A minibinder for a bacterial mycothiol-dependent maleylpyruvate isomerase metal-binding domain

The binder covers a surface of the target where several helices and their connecting loops meet. Histidines and other polar residues lie there alongside methionines, leucines and isoleucines, with acidic side chains nearby. The target is a bacterial protein containing a mycothiol-dependent maleylpyruvate isomerase metal-binding domain, and the binder is a helical minibinder of 72 residues. All structures and effects on binding described here come from computation, with no experimental measurement behind them.

Target sequence: MAAKAEALAKQFEAKVQEATAVLDRLSDADWKKTTSAEKWTVGVVAHHMAGGHEGIAGIIKTVAGGQSISNFTMDMLHDMNAKHAQEHAKATKAETVALHKKSAAAAAAVLRGLSDTDLAKSGTVLTGMPPMSVEQVVGGILLNHIDEHLKSIRATVGA

Starting binder sequence: SLEEKAEELVEEIKKMDYDERREIGKQLANPKKRKETLKEMFEVDEITDKEVPRGAIPLFIAAVLWFLFPPQ

Predicted starting complex, target first:
Amino acid sequence: MAAKAEALAKQFEAKVQEATAVLDRLSDADWKKTTSAEKWTVGVVAHHMAGGHEGIAGIIKTVAGGQSISNFTMDMLHDMNAKHAQEHAKATKAETVALHKKSAAAAAAVLRGLSDTDLAKSGTVLTGMPPMSVEQVVGGILLNHIDEHLKSIRATVGA
Amino acid sequence: SLEEKAEELVEEIKKMDYDERREIGKQLANPKKRKETLKEMFEVDEITDKEVPRGAIPLFIAAVLWFLFPPQ
């Protein structure tokens, strides 16, 4: 197991644990407040963040395998997120925390499976953009995705 | 350096509202607009093909991090 991949997995797990603590403390009233950044309820933001771990890990696995994502545009991403917000508008805190833990475990397993060679591989993640390395997807997207959504939730609920 | 300026721009983007960040992301994801957007943001007359990903990737990430990957 590569030392770099283990360090990234530990960083990811630390952020997941921080997010879990924040979610556990949210009241029912907090859950229903609307964020200014995403313009979704806190509950939808939390559910979206939770599912994102495994989704982004799938991209990491694709690029680590030497592949690119052939058709994934900004408009598609926007539509997927909007559909998710509609479909999960009534997601409970219990369901969301469960998804968060399960999705995070899947993502951590992907990270721990990466070699140094895998981390250096590059591929197209979003149509039109220059290729990104696996390491860039991990550090730039997977880790920061948690930070940005958690920051938004905290700002909304006054924590 | 290009990296130092990119770090400054990342912090500026993070202060922008969601609609501004989304628009920057769209411009950087458009191959026809990407170079001109980078020249404007970095305040340079020229940007080489090797420099494009060094500027575009960090700025794009900062611009679209509010978007999310839904559960699969």
């Amino acid at each position: 197991m590569a030392a770099k991949a283990e360090a990234l997995a530990k960083q990811f797990e630390a952020k997941v644990q921080e997010a879990t603590a924040v979610l556990d403390r949210l009241s029912d009233a907090d859950w229903k407040k609307t964020t200014s950044a995403e313009k979704w309820t806190v509950g939808v933001v939390a559910h979206h963040m939770a599912g994102g771990h495994e989704g982004i890990a799938g991209i990491i696995k694709t690029v680590a395998g030497g592949q690119s994502i052939s058709n994934f545009t900004m408009d598609m991403l926007h539509d997927m997120n909007a559909k998710h917000a509609q479909e999960h508008a009534k997601a409970t805190k219990a369901e969301t925390v469960a998804l968060h833990k399960k999705s995070a475990a899947a993502a951590a397993a992907v990270l721990r499976g990466l070699s140094d060679t895998d981390l250096a591989k590059s591929g197209t993640v979003l149509t039109g953009m220059p290729p990104m390395s696996v390491e860039q997807v991990v550090g730039g997207i997977l880790l920061n995705h948690i930070d940005e959504h958690l920051k938004s939730i905290r700002a909304t609920v006054g924590a | 350096s290009l990296e130092e300026k990119a770090e400054e721009l990342v912090e500026e983007i993070k202060k922008m509202d969601y609609d501004e960040r989304r628009e920057i992301g769209k411009q950087l994801a458009n191959p026809k607009k990407r170079k001109e957007t980078l020249k404007e943001m970095f305040e340079v007359d020229e940007i080489t093909d090797k420099e494009v990903p060094r500027g575009a990737i960090p700025l794009f990430i900062a611009a679209v991090l509010w978007f999310l990957f839904p559960p699969q």

Each variant is built from, and compared with, the working design, meaning the best design up to that point. Substitutions always refer to the binder.

L68P, in the binder's C-terminal loop, is predicted to be harmless. The leucine packs against target H145 and hydrogen-bonds through its backbone to target H48, whereas the proline rests against target H48 and N81. One set of contacts apparently makes up for the other, and the working design keeps its leucine.

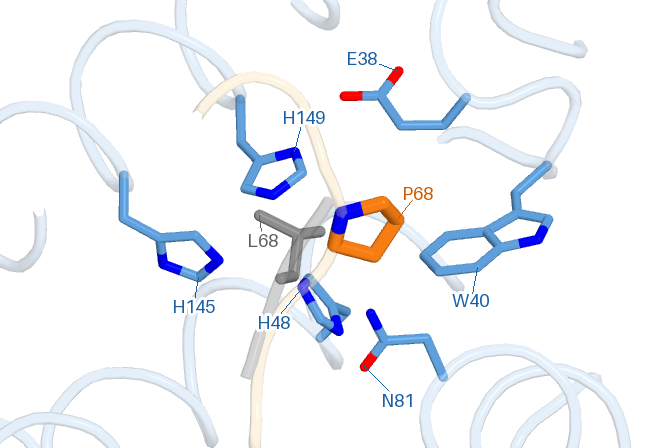
L68P near target H48, N81 and H145, with the old side chain in gray, the new one in orange and target residues in blue. The close-ups each come from a single predicted structure, whose polar contacts are dashed; the discussion ignores those that don't recur across predictions.

R34E with I57F is predicted to destabilize the complex. R34, in binder helix 3, hydrogen-bonds to the backbone of target G128 and lies against P130, while I57 in helix 4 touches target P130 and M132. The variant cannot be placed reliably on the target, so it is unclear whether the reversed charge or the larger ring is responsible.

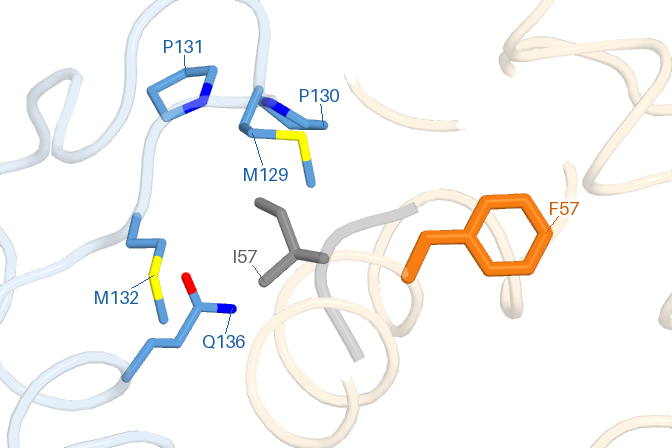
I57F beside the target loop from M129 to M132.

L65F with F69S leaves predicted binding about the same. At position 65 in helix 4, phenylalanine meets the same target residues as leucine: N144, H145 and E148. Serine at loop position 69 gives up packing on target F72 and L77 but forms a backbone hydrogen bond to N81, and binder F67 leaves target M74. These changes may offset each other, and neither substitution is kept.

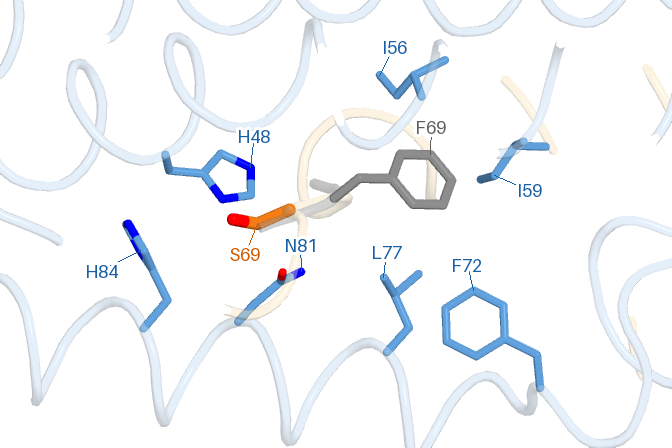
F69S with target H48, F72, L77 and N81.

A29V brings a predicted gain. The alanine, in helix 2, touches only target M129, while valine also reaches M74 and G128. Its branched side chain probably fills a nonpolar gap more completely, outweighing the contact that binder F67 loses with target L77. V29 enters the working design.

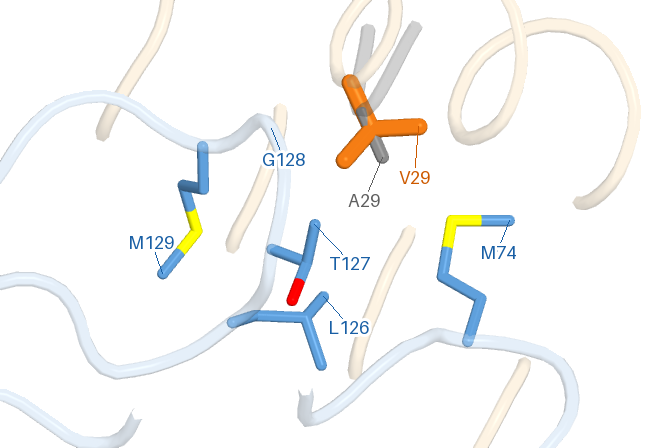
A29V among target M74, G128 and M129.

R22Y with F67N is predicted to stabilize the complex greatly. In helix 2, R22 only grazes target M74, D75 and H78, but tyrosine lies against M74 and H78 and hydrogen-bonds to D75 and the M74 backbone. At the end of helix 4, asparagine trades the phenylalanine's contact with target H78 for packing on W40 and H149 and hydrogen bonds to H48 and H149, keeping the backbone bond to N81. Its amide can both donate and accept hydrogen bonds, which plausibly suits these histidines. The gain belongs to the pair, and both are carried forward.

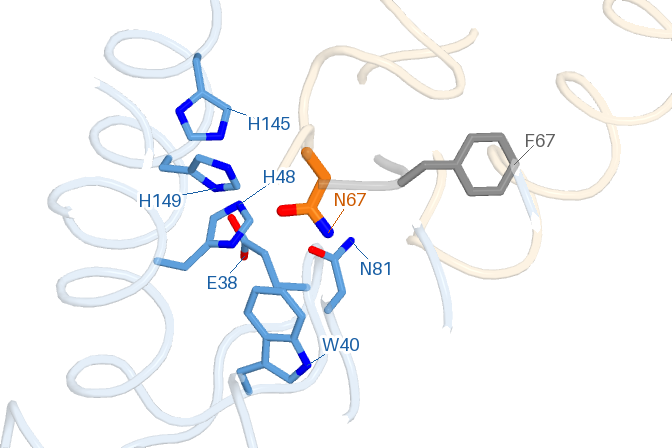
F67N near target W40, H48, N81 and H149, with the old binder laid onto the new pose.

M16K with P53D produces neither a predicted gain nor a loss. Loop position 16 has no lasting contact with the target as methionine or lysine, and aspartate at position 53 in helix 4 touches target P130 just as proline does. The unchanged contacts fit the result, and the working design stays as it is.

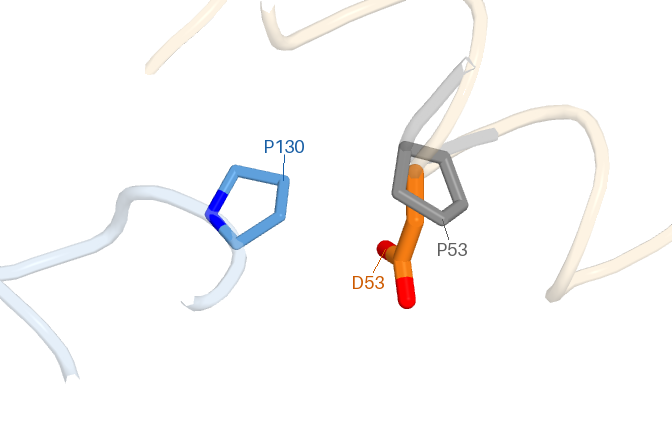
P53D next to target P130.

I61Y with N67A is predicted to be harmful. Tyrosine, in helix 4, keeps the isoleucine's contacts with target M132 and G140. Alanine retains the backbone bond to target N81 but loses the packing on W40 and H149 and the bonds to H48 and H149. The missing amide is the likelier cause, although the tyrosine's bulk could contribute.

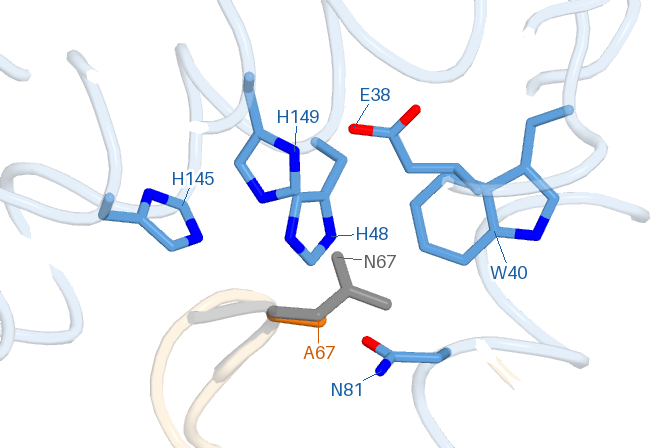
N67A facing target W40, H48, N81 and H149.

P70W causes a large predicted loss. In the working design, this loop proline sits against G55, I56 and I59 of a target helix. Tryptophan merely brushes target H48, G52, F72, L77 and N81, while binder L68 loses target F72 and binder F69 loses target H48 and G51. The indole seems too large for the proline's site, and the loop may also depend on proline's rigidity.

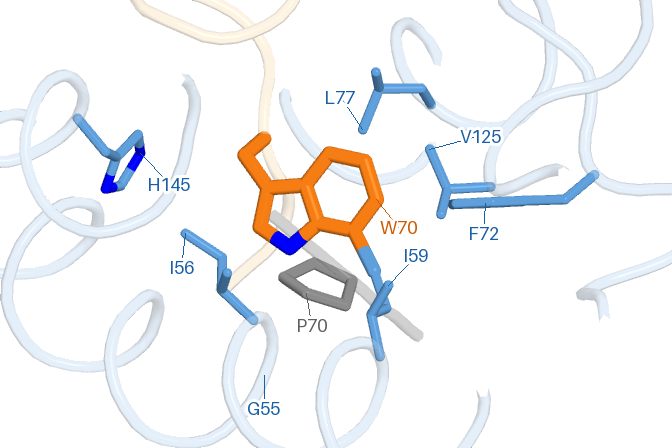
P70W near target G55, I56 and I59, with the old binder laid onto the new pose.

N67F with F69P is predicted to destabilize the complex severely. Back at position 67, phenylalanine touches target L77 and keeps the backbone bond to N81, but forms no bonds to the histidines. Proline at 69 exchanges target H48, G51 and H84 for L77 and M80, and binder P70 comes away from its target helix. The whole tail appears to be displaced, and either substitution could contribute.

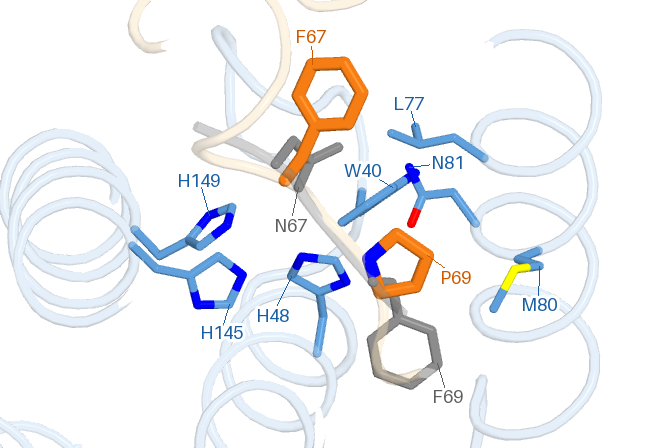
N67F and F69P among target H48, L77, M80 and N81.

A large predicted loss follows from R21Y with I61A. R21, in helix 2, forms a salt bridge with target E148, and I61 covers target M132 and G140. Tyrosine has no positive charge and alanine offers much less nonpolar surface, so both are plausible causes. No dependable model of the complex emerges to distinguish them.

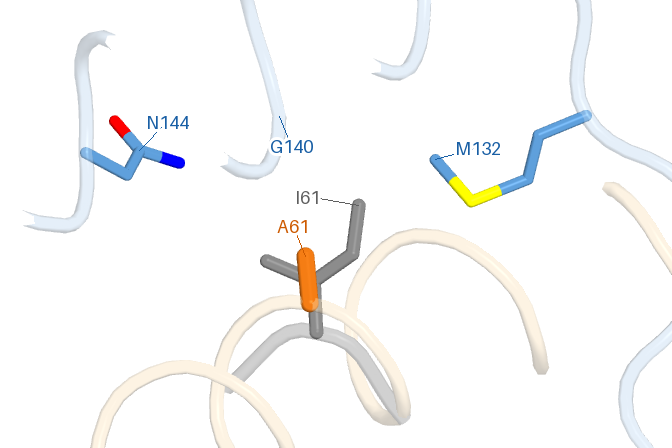
I61A beside target M132, G140 and N144.

N67L alone is predicted to be harmful. Leucine packs on target L77 and bonds through its backbone to H48 and H145, replacing the asparagine's contacts with W40, N81 and H149 and its side-chain bond to H48. Since the two residues are similar in size, this comparison suggests that the polar amide itself matters here.

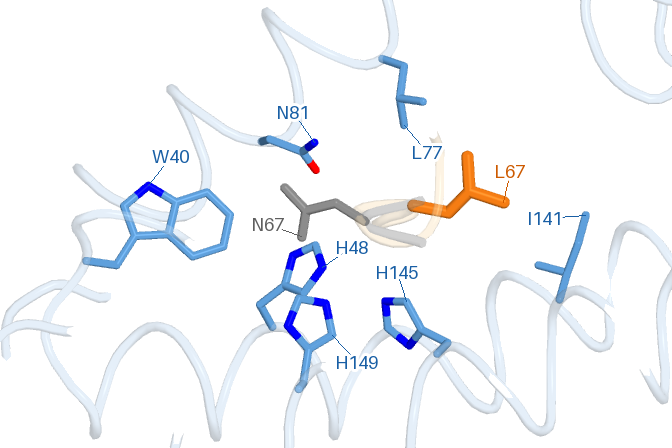
N67L with target H48, L77, H145 and H149.

L68K is predicted to be very harmful. By this stage, L68 lies among target F72, L77 and I141, with a backbone bond to H145, whereas lysine touches only H48. Binder N67 loses its bond to target N81 and binder F69 leaves target G51 and H84, despite new contacts from binder L65 and W66. A charge probably fits poorly in this nonpolar pocket. The earlier tolerance of proline came when L68 was not yet seated there.

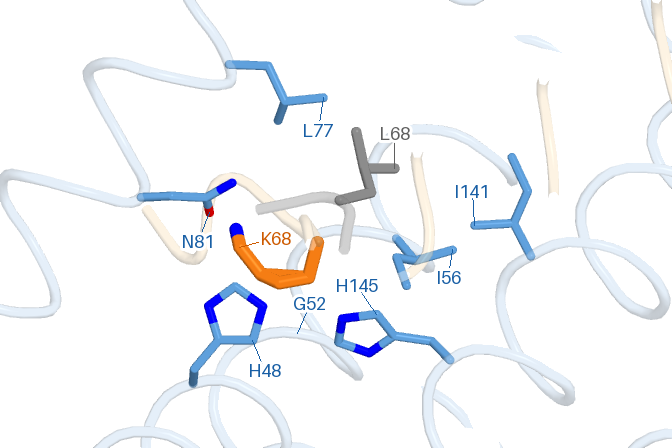
L68K near target H48, L77, I141 and H145.

K14I, in helix 1, is predicted to destabilize the complex greatly. The lysine packs against target E148 and forms a salt bridge with it, while isoleucine makes no stable contact. The binder shifts, pulling its W66 away from target E38 and H149 and its L68 from target F72. The lysine may therefore help position the binder as a whole.

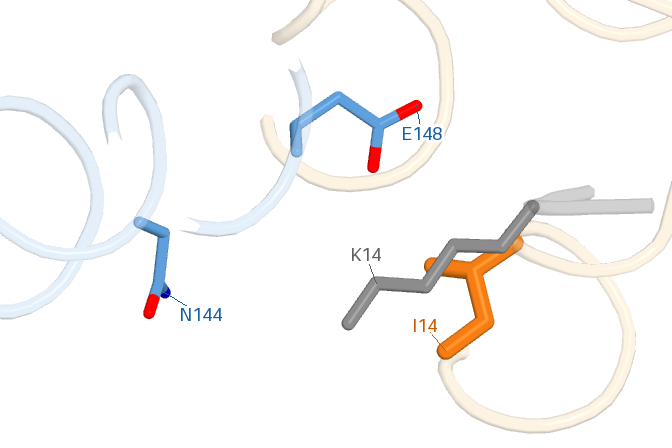
K14I beside target N144 and E148.

N67S with L68H gives a large predicted loss. Serine holds none of the asparagine's contacts. Histidine touches target L77 and bonds through its backbone to N81, but gives up F72, I141 and H145. Binder W66 and F69 lose contacts too. Serine is probably too short for the polar site and histidine too polar for the pocket, though their effects cannot be separated.

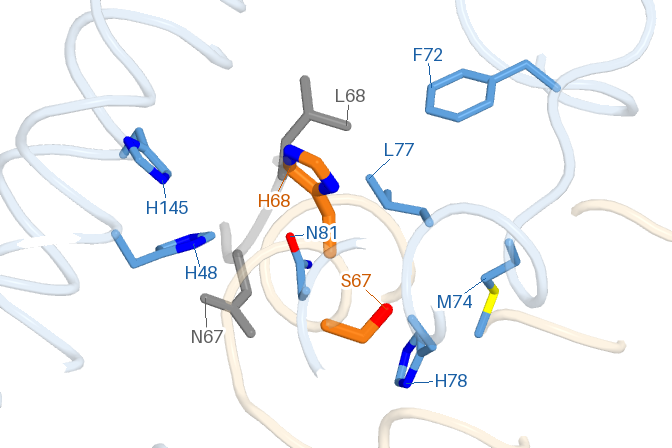
L68H and N67S among target H48, F72, L77, N81 and H145.

G55Y with F69L is predicted to be helpful. Binder position 55, in helix 4, has no persistent target contact before or after. Leucine at 69 keeps target H48 and H84 and swaps G51 for M80 and N81, while binder P71 leaves target M80. Leucine may fit better, or replacing glycine may steady the helix, but the contacts do not settle which. Both join the working design.

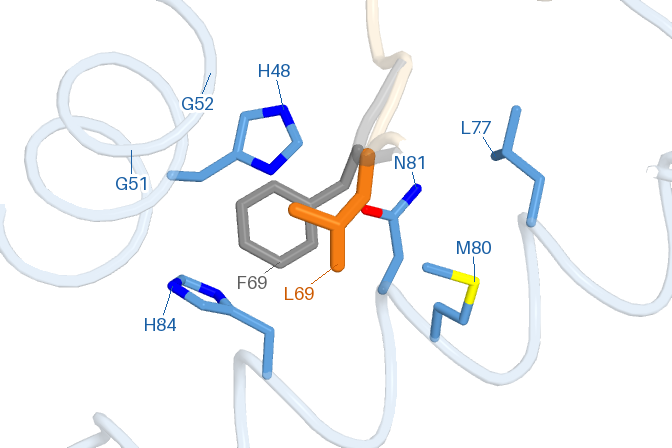
F69L with target H48, G51, M80, N81 and H84.

P71F makes little predicted difference. The proline, near the binder's C-terminus, touches target F72, and phenylalanine touches M80 instead. This looks like an even exchange of nonpolar contacts, and P71 stays.

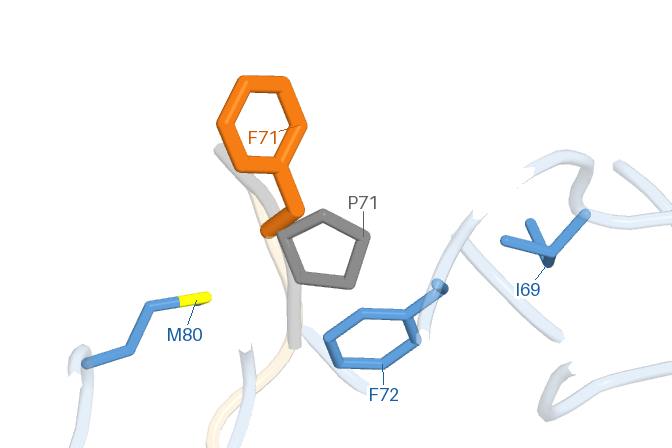
P71F near target I69, F72 and M80.

W66S with L69S is predicted to be very harmful. W66, in helix 4, spans target A37, E38, E148 and H149 and bonds through its backbone to H149; serine reaches only E148. Serine at 69 loses all the leucine's contacts. Binder N67 and P70 also lose contacts, and new ones from binder K14 and K26 do not compensate. Lost packing is the likely cause, though serine at 69 was tolerated alongside L65F in the starting design.

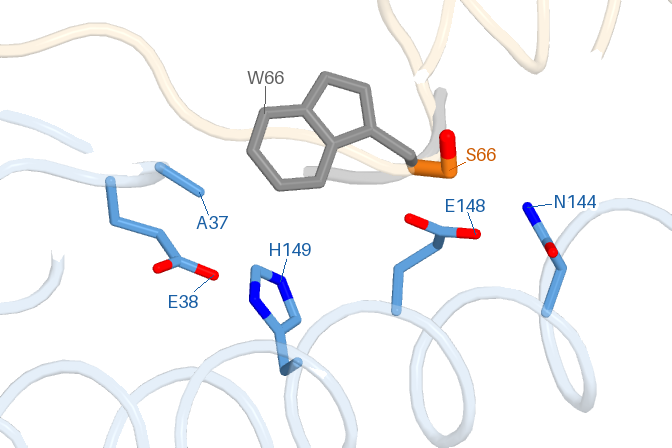
W66S beside target A37, E38, E148 and H149.

R34T with A56V leads to a large predicted loss. Threonine loses the arginine's bond to the target G128 backbone and its packing on M129 and P130. In helix 4, A56 hardly meets target M129, and valine settles against P130. Binder K26 and I57 gain contacts, but binder V29, N67 and P70 lose some. Both variants that replace R34 fare worse, which suggests its reach matters, although neither changes it alone.

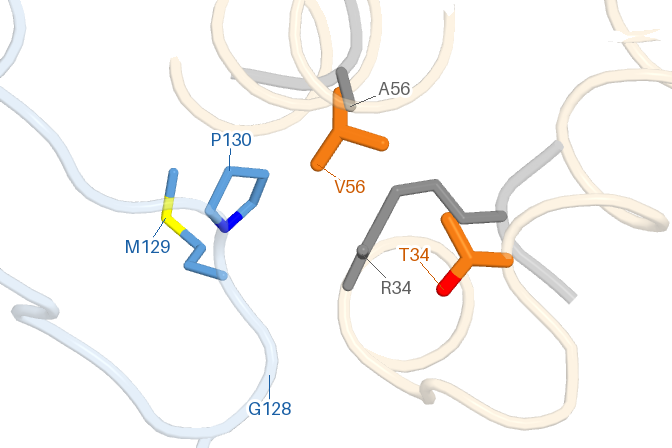
R34T and A56V along target G128, M129 and P130.

The best design overall carries R22Y, A29V, G55Y, F67N and F69L. It shows a large predicted gain over the start, and its interface is modelled with confidence.

Final binder sequence: SLEEKAEELVEEIKKMDYDERYEIGKQLVNPKKRKETLKEMFEVDEITDKEVPRYAIPLFIAAVLWNLLPPQ

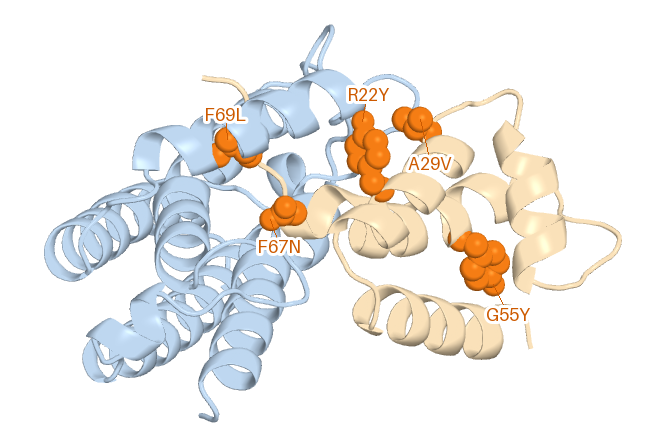
The final complex, with the target in pale blue, the binder in pale orange and the side chains that differ from the start as orange spheres.

For this target, the predictions favor a binder tail with distinct polar and nonpolar anchors. Binder position 67 prefers asparagine's amide toward target H48 and H149, position 68 a nonpolar side chain among target F72, L77 and I141, and position 70 a compact proline against target G55, I56 and I59. A broad aromatic at 66 and leucine at 69 accompany these, though the evidence for both comes from paired substitutions.

Elsewhere, the predictions favor valine at binder position 29 against target M74 and M129, and lysine at 14 near target E148. Paired substitutions also support binder Y22 by target D75 and H78, R21 at target E148, R34 at target G128 and nonpolar packing from I61 on target M132. Binder positions 16, 53 and 71 appear tolerant. The clearest things to avoid are a nonpolar residue at 67, a positive charge at 68, a bulky ring at 70 and loss of the lysine at 14.